# A nanobody against Methanoregulaceae acylphosphatase

The starting design was a nanobody (VHH) modelled against two helices and the adjoining loops of an acylphosphatase from Methanoregulaceae.

Target sequence: MKKVLVRVRGRVQGVGFRYFVRDAAMIHGVTGWVKNNPDGSVSVAASGEEGILRDFLQDLWAKDDPIIRVNAMHTEWHDADNPGEGFEIRR

Starting nanobody: QLQLVESGGGLVQAGGSLRLSCTASGSTSAEGWFRQGPGKEREFVASIRVSDGATYYVDSVKGRFTISRDNAKNTLYLQMNSLKSEDTAVYYCAAFPSDRSSNRLHWGKGTRVTVSS

Modelled complex:
């Protein structure tokens, strides 16, 4: 089990990005949360098997989305004991 | 572009069963079912990973719903048993394309399931 903390920068607030992240996480079977940050970036915390998390992170780039634009993604990997349940959008 | 077409929805009495189908026009890496009940937000139901067949379910459907695939028909299924009135919703198929032509989650138009008491 792994956990990844992600900071995403670009046109990612007010454009449906957090809902996209939640739906992607659910379909991949990833648990965690997503939130907007005051500086305009978005934070994601995700737990799961490493291969699944890497696939999930690839999808977060939102390639060819007409509105969402991801310019940069910073990731920080940790070992995890147990994933939580579900995936939530945080305030 | 990847297209998804759902079928199999209908009216069923509580305790009954339905099987939903979703046929994809291209290769997918992950597929799933979401649903939207009256006055509710769309919620995840179940997913299957194409590479290894791993499945995930929301707790409220575990033991009652089964997600599966027929690779020859490129078709995703949701077998719904022991249906309850709370399962009433429009059910949507969703998938990521496997060839990375886009990183968007593609959606079908939905199929309506109504569970009557």
């Amino acid at each position: 089990m792994k956990k990844v903390l992600v900071r995403v920068r670009g046109r990612v607030q007010g454009v449906g990005f957090r809902y996209f992240v939640r739906d992607a996480a659910m379909i991949h079977g990833v648990t965690g949360w997503v939130k907007n940050n005051p500086d305009g970036s978005v934070s994601v915390a995700a737990s799961g098997e490493e291969g699944i998390l890497r696939d999930f992170l690839q999808d977060l780039w939102a390639k060819d989305d007409p509105i969402i634009r991801v310019n940069a993604m910073h990731t920080e990997w940790h070992d995890a004991d147990n994933p939580g349940e579900g995936f939530e959008i945080r305030r | 572009q990847l297209q998804l077409v759902e079928s199999g929805g209908g009216l069923v009495q509580a305790g009954g069963s339905l099987r939903l189908s979703c046929t994809a026009s291209g290769s997918t890496s992950a597929e799933g079912w979401f649903r939207q009940g009256p006055g509710k937000e769309r919620e995840f139901v179940a997913s299957i990973r194409v590479s290894d067949g791993a499945t995930y379910y929301v707790d409220s459907v575990k033991g009652r719903f089964t997600i599966s695939r027929d690779n020859a028909k490129n078709t995703l299924y949701l077998q719904m048993n022991s249906l309850k009135s709370e399962d009433t919703a429009v059910y949507y198929c969703a998938a990521f394309p496997s060839d990375r032509s886009s990183n968007r989650l593609h959606w079908g138009k939905g199929t309506r399931v109504t569970v009557s008491s």

Residues are numbered sequentially along each chain, not by an antibody scheme. The binder's Phe34, Phe44, Ser47, Phe96, Leu105 and Trp107 lay along the target helix bearing Asp23 and Ile27, while its Glu41 and Arg42 formed salt bridges with target Arg22 and Asp23. The binder loop around Asn103 met the target between Gln58 and Asp65.

All structures and outcomes here were computed from models of the interface, not measured.

## Trial 1: Ser47 and Ser102

The binder received tyrosine in place of Ser47 and histidine in place of Ser102. Ser47 had rested on target Ile27 and hydrogen-bonded to its backbone, while Ser102 had grazed target Lys63 and Asp64. The pair was predicted to diminish binding and was dropped.

Tyr47 reached target His28, Ile52 and Asp55 but lacked the backbone bond, and His102 found no steady partner. Three contacts elsewhere disappeared, suggesting that the added bulk disturbed the fit.

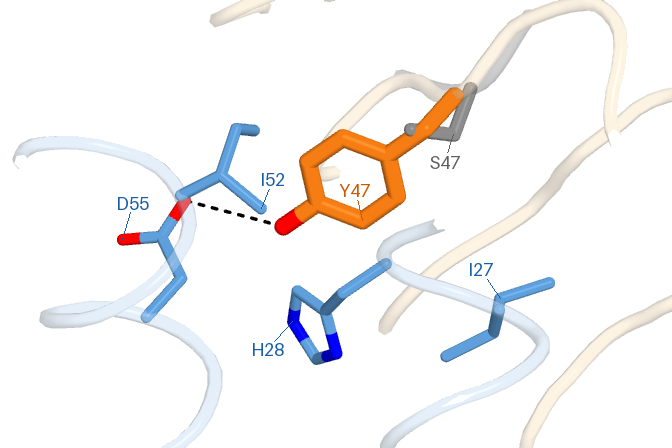
Tyrosine (orange) in place of Ser47 (gray) near target Ile27, His28, Ile52 and Asp55 (blue), with the old binder laid onto the new pose. Only one of the repeated predictions is pictured each time, with dashes for its possible hydrogen bonds; the text goes by what most predictions agree on, which may be fewer bonds.

## Trial 2: Asn103

Threonine was tried in place of binder Asn103, which had touched target Asp59, Ala62 and Lys63 and bonded to the Lys63 backbone. The change was predicted to boost binding, and this variant became the current lead.

Thr103 hydrogen-bonded to the backbone of all three target residues. Its short, hydroxyl-bearing side chain probably suited this exposed main chain, outweighing losses that included the salt bridge from binder Glu41.

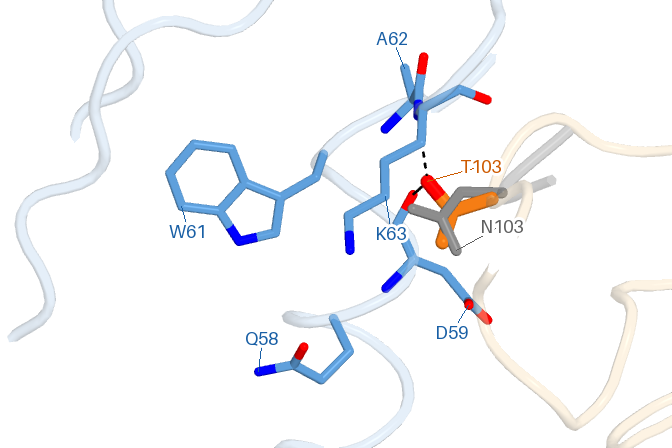
Threonine in place of Asn103, beside target Asp59, Ala62 and Lys63.

## Trial 3: Ser102

Asparagine went in place of binder Ser102, which now lay against target Asp64 and bonded to the backbone of target Lys63. The predicted effect was neutral, so serine stayed.

Asn102 kept the Asp64 contact without the hydrogen bond, implying that this bond contributed little.

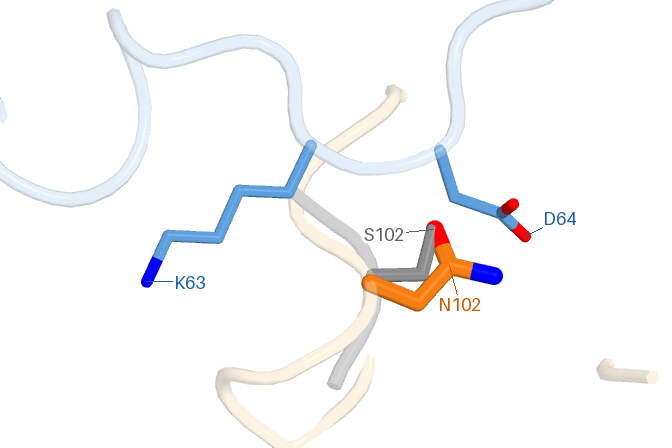
Asparagine in place of Ser102, near target Lys63 and Asp64.

## Trial 4: Arg100

Serine was put in place of binder Arg100, which had formed salt bridges with target Asp55 and Asp59 and touched Gln58. Predicted binding was essentially unchanged, and the current lead stood.

Ser100 merely brushed target Lys63. The bridges were apparently dispensable, perhaps because pairing the charges barely repaid the cost of desolvating them and immobilizing a long side chain.

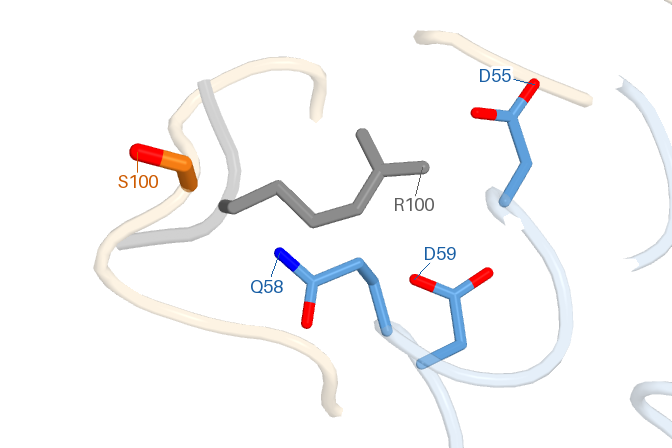
Serine in place of Arg100, with target Asp55, Gln58 and Asp59.

## Trial 5: Arg49

The next variant had phenylalanine in place of binder Arg49, which had leaned on target Ile52. It was predicted to diminish binding sharply and was discarded.

Phe49 touched target His28 as well as Ile52, but binder Tyr56 lost His28, and binder Ser102 and Thr103 each lost a contact. The rigid ring may have competed with Tyr56, and it also removed a positive charge near an acidic target surface.

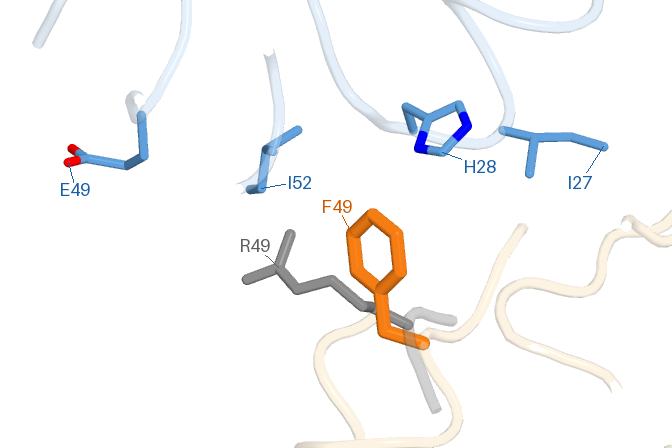
Phenylalanine in place of Arg49, among target Ile27, His28, Glu49 and Ile52.

## Trial 6: Phe96 and Ser101

The binder took tyrosine in place of Phe96 and asparagine in place of Ser101. Phe96 had nestled among target Phe20, Ala24, Ile27 and Asp59, whereas Ser101 had scarcely reached target Lys63 and Asp64. Together the changes were predicted to be deleterious, and neither was kept.

Tyr96 hydrogen-bonded to target Asp59 and touched His28 but left Phe20, while Asn101 made no lasting contact. The hydroxyl may have drawn the ring from its hydrophobic seat, although the two changes were not separated.

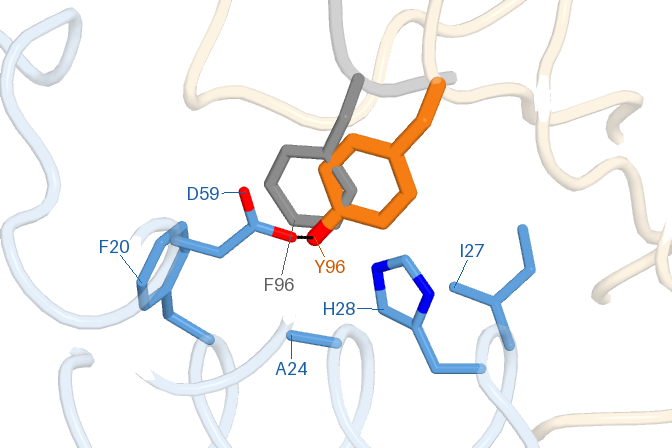
Tyrosine in place of Phe96, among target Phe20, Ala24, Ile27, His28 and Asp59.

## Trial 7: Ala30

Isoleucine was introduced in place of binder Ala30, which had only skimmed target Ile27 and His28. Predicted to be beneficial, the change entered the current lead.

Ile30 packed against both residues, probably filling space that a methyl group could not. Binder Phe44 also gained target Ile27, and binder Glu41 recovered its bridge to target Arg22.

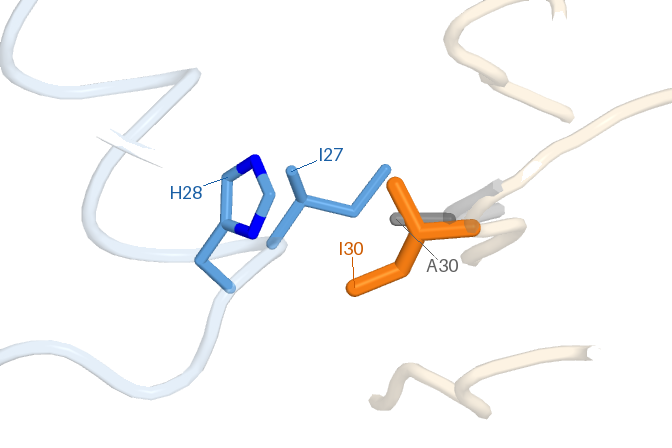
Isoleucine in place of Ala30, beside target Ile27 and His28.

## Trial 8: Thr103

Valine was tried in place of binder Thr103, which had bonded to the backbone of target Asp59, Ala62 and Lys63. The change was predicted to be strongly deleterious, and threonine remained.

Val103 still touched Ala62 and Lys63 but made none of the hydrogen bonds. Valine has nearly the shape of threonine, with a methyl for the hydroxyl, so the comparison pointed to that hydroxyl as the important feature.

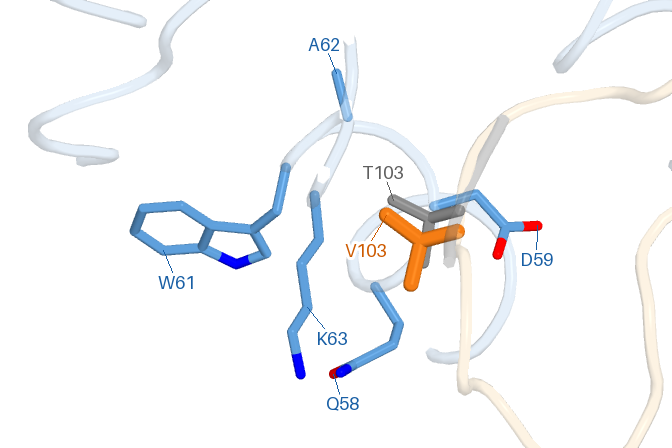
Valine in place of Thr103, beside target Asp59, Ala62 and Lys63.

## Trial 9: Ile30 and Ala54

This binder carried valine in place of Ile30 and threonine in place of Ala54. Ile30 had covered target Ile27 and His28, while Ala54 had no consistent partner. The combination was predicted to boost binding and became the current lead.

Val30 preserved both contacts, and Thr54 made no steady ones. Elsewhere, binder Arg49 gained a salt bridge to target Asp55, and binder Phe96 reached target His28. The interface may have settled more closely, but neither change could be credited alone.

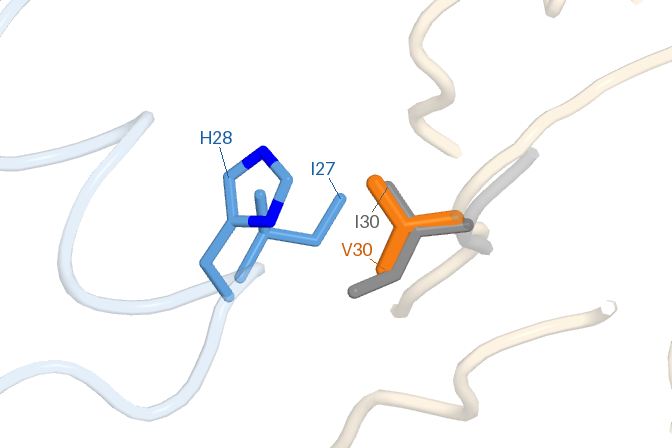
Valine in place of Ile30, beside target Ile27 and His28.

## Trial 10: Arg100 and Thr103

The binder received histidine in place of Arg100 and methionine in place of Thr103. Arg100 had engaged target Asp55, Gln58 and Asp59, and Thr103 the backbone of target Asp59, Ala62 and Lys63. Binding was predicted to diminish, so both changes were set aside.

His100 hydrogen-bonded to Gln58. Met103 packed on the target and kept the main-chain bond to Lys63, but lost threonine's other hydrogen bonds. Since Arg100 had been replaceable in trial 4, methionine seemed the likelier cause.

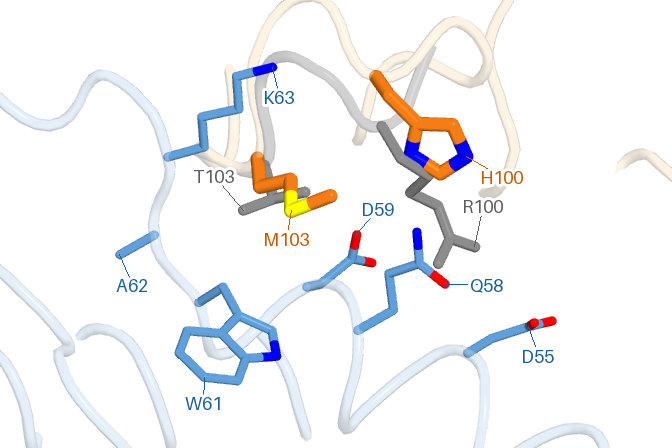
Histidine in place of Arg100 and methionine in place of Thr103, near target Asp55, Gln58, Asp59, Ala62 and Lys63.

## Trial 11: Arg49 and Tyr56

Leucine went in place of binder Arg49, and tryptophan in place of binder Tyr56. The arginine had contacted target Ile52 and Asp55, and the tyrosine target His28 and Gly29. The pair was predicted to be strongly deleterious and was rejected.

The variant could not be placed reliably on the target, so no contacts were available to explain the result.

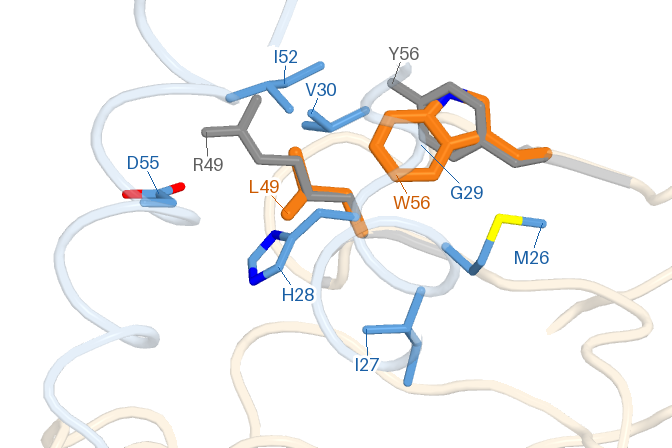
Leucine in place of Arg49 and tryptophan in place of Tyr56, laid onto the earlier design's pose near target His28, Gly29, Ile52 and Asp55.

## Trial 12: Glu31 and Ser102

The binder was given methionine in place of Glu31, which had grazed target Ile27, and asparagine in place of Ser102, which had touched target Asp64. The prediction was neutral, leaving the current lead as it was.

Both new residues reproduced the old contacts, as might be expected of positions at the rim of the interface.

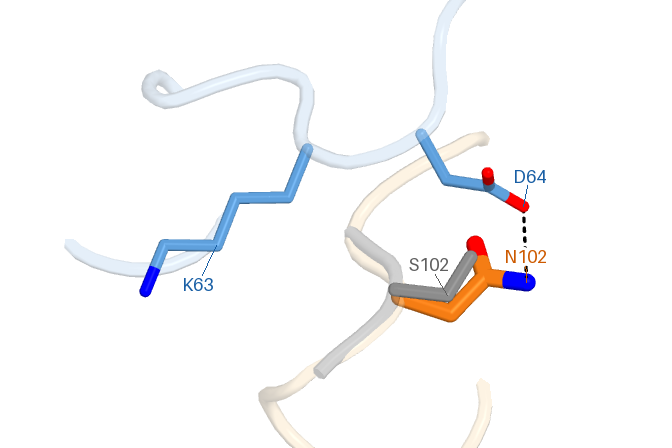
Asparagine in place of Ser102, with target Lys63 and Asp64.

## Trial 13: Ser47 and Leu105

Threonine was put in place of binder Ser47, and isoleucine in place of binder Leu105. Ser47 had bonded to the backbone of target Ile27, and Leu105 had rested on target Asp23. These changes were predicted to diminish binding greatly and were not retained.

Thr47 kept the bond and Ile105 added target Phe20 and Ile27, but binder Phe44 lost Ile27 and binder Tyr56 lost target His28. Branching near the backbone may have displaced neighbors, though the contacts did not fully explain so large an effect.

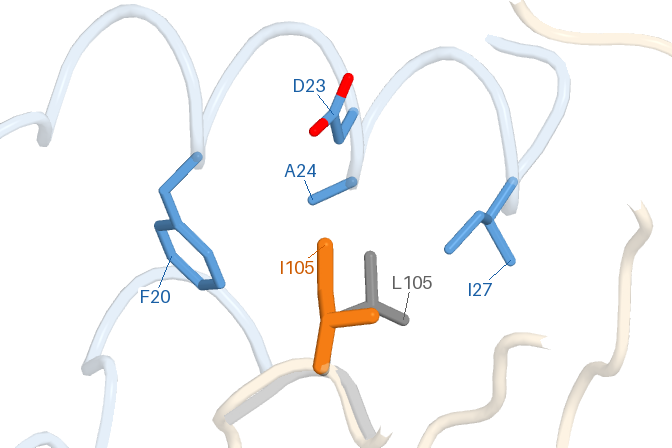
Isoleucine in place of Leu105, near target Phe20, Asp23, Ala24 and Ile27.

## Trial 14: Ser102

Asparagine was again tried alone in place of binder Ser102, which had lain against target Asp64. It was predicted to be neutral and was not adopted.

Asn102 made the same contact, suggesting that either small, uncharged polar residue served equally well.

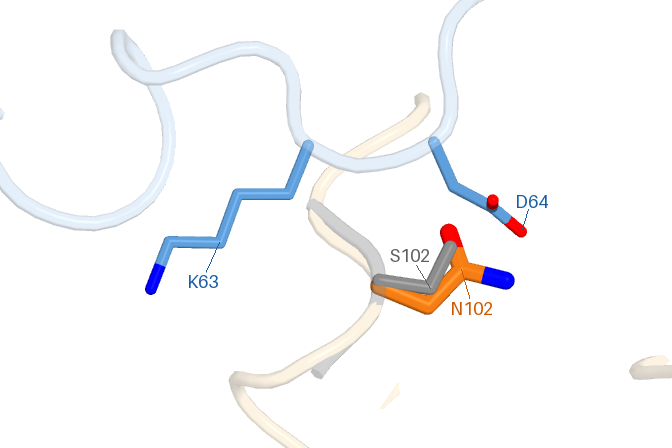
Asparagine in place of Ser102, beside target Lys63 and Asp64.

## Trial 15: Phe96

Arginine went in place of binder Phe96, whose ring had touched target Phe20, Ala24, Ile27, His28 and Asp59. A strongly deleterious effect was predicted, and phenylalanine stayed.

Arg96 formed a salt bridge with Asp59 but abandoned the other partners, and binder Val30, Arg100 and Thr103 each lost a contact. An ion pair apparently could not replace the ring's broad hydrophobic packing.

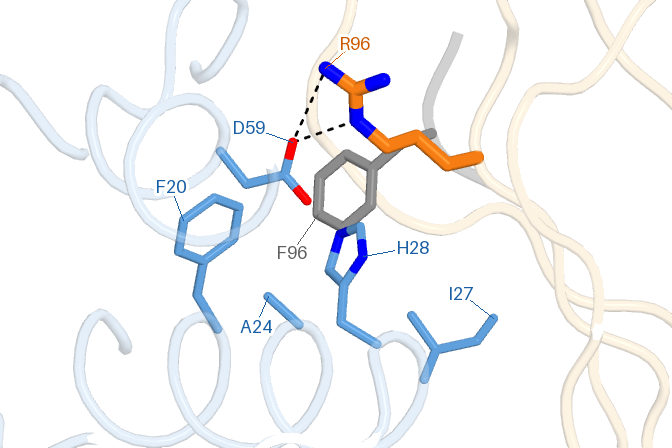
Arginine in place of Phe96, among target Phe20, Ala24, Ile27, His28 and Asp59.

## Trial 16: Arg100 and Ser102

The binder took proline in place of Arg100 and aspartate in place of Ser102. Arg100 had bridged to target Asp55 and Asp59 and touched Gln58, while Ser102 had met target Asp64. The pair was predicted to boost binding and was carried into the current lead.

Pro100 hardly reached the target, and Asp102 sat near the like charge of Asp64, so their own contacts did not explain the gain. Binder Arg104, however, now formed a salt bridge with target Asp64 and packed against it and Asp65. One or both changes may have shaped the loop to present that arginine.

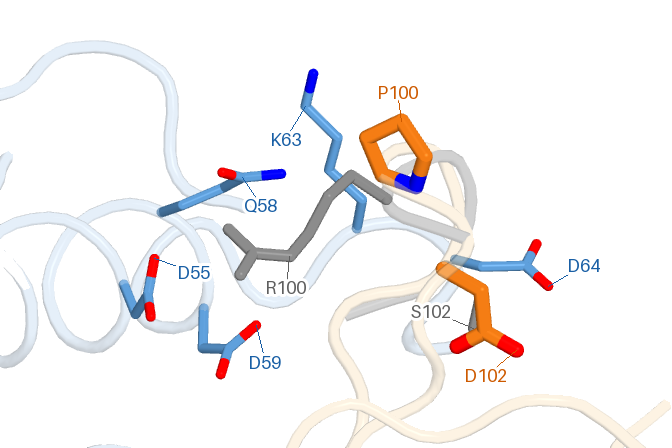
Proline in place of Arg100 and aspartate in place of Ser102, near target Asp55, Gln58, Asp59, Lys63 and Asp64.

## Trial 17: Thr103

Asparagine was put back in place of binder Thr103, which had touched target Asp59 and bonded to the backbone of Ala62 and Lys63. The change was predicted to be neutral, so threonine was kept.

Asn103 hydrogen-bonded to target Asp59 and the Lys63 backbone. Threonine's advantage in trial 2 apparently depended on its surroundings, and by this stage it no longer bonded to the Asp59 backbone.

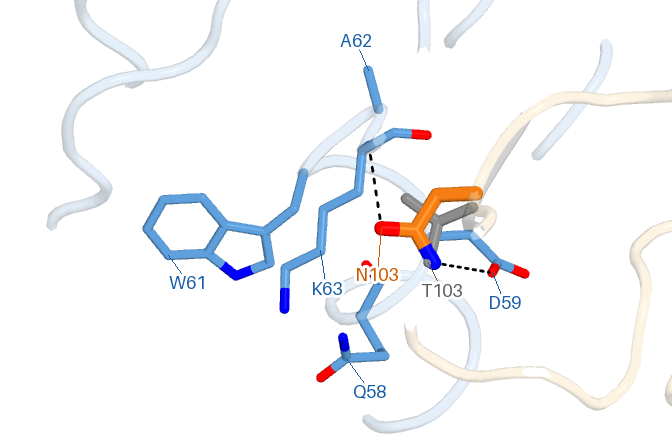
Asparagine in place of Thr103, beside target Asp59, Ala62 and Lys63.

## The resulting design

The best design came from trial 16 and differed from the start by Val30, Thr54, Pro100, Asp102 and Thr103. It was predicted to bind far better than the starting nanobody, with a confidently modelled interface.

Final nanobody: QLQLVESGGGLVQAGGSLRLSCTASGSTSVEGWFRQGPGKEREFVASIRVSDGTTYYVDSVKGRFTISRDNAKNTLYLQMNSLKSEDTAVYYCAAFPSDPSDTRLHWGKGTRVTVSS

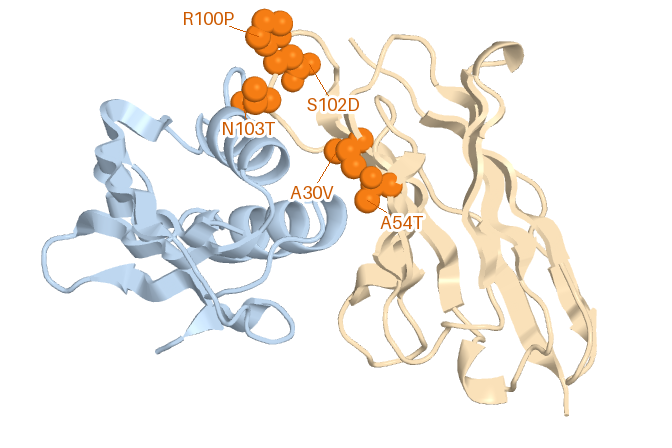
The final complex, with the target pale blue, the binder pale orange and side chains differing from the start as orange spheres.

## What this target wants from a binder

The predictions favored hydrophobic cover around target Ile27 and His28, supplied by phenylalanine at binder position 96 and valine or isoleucine at 30. They also favored a compact hydrogen-bonding residue at binder position 103, facing the target backbone near Lys63. Threonine served, as did asparagine in the final loop.

The preferred binder kept a small Ser47, an aromatic Tyr56, and arginines at 42, 49 and 104 opposite target Asp23, Asp55 and Asp64, although positions 42 and 104 were never varied. Binder positions 100 and 102 were more tolerant and did best as a proline and aspartate pair.

The clearest things to avoid in the binder were valine at 103, arginine at 96 and phenylalanine at 49. Larger residues at 47, tyrosine at 96, methionine at 103 and isoleucine at 105 were also disfavored, but only in paired changes. New contacts often failed to improve predicted binding when they came at the expense of backbone hydrogen bonds or of the packing around target Ile27 and His28.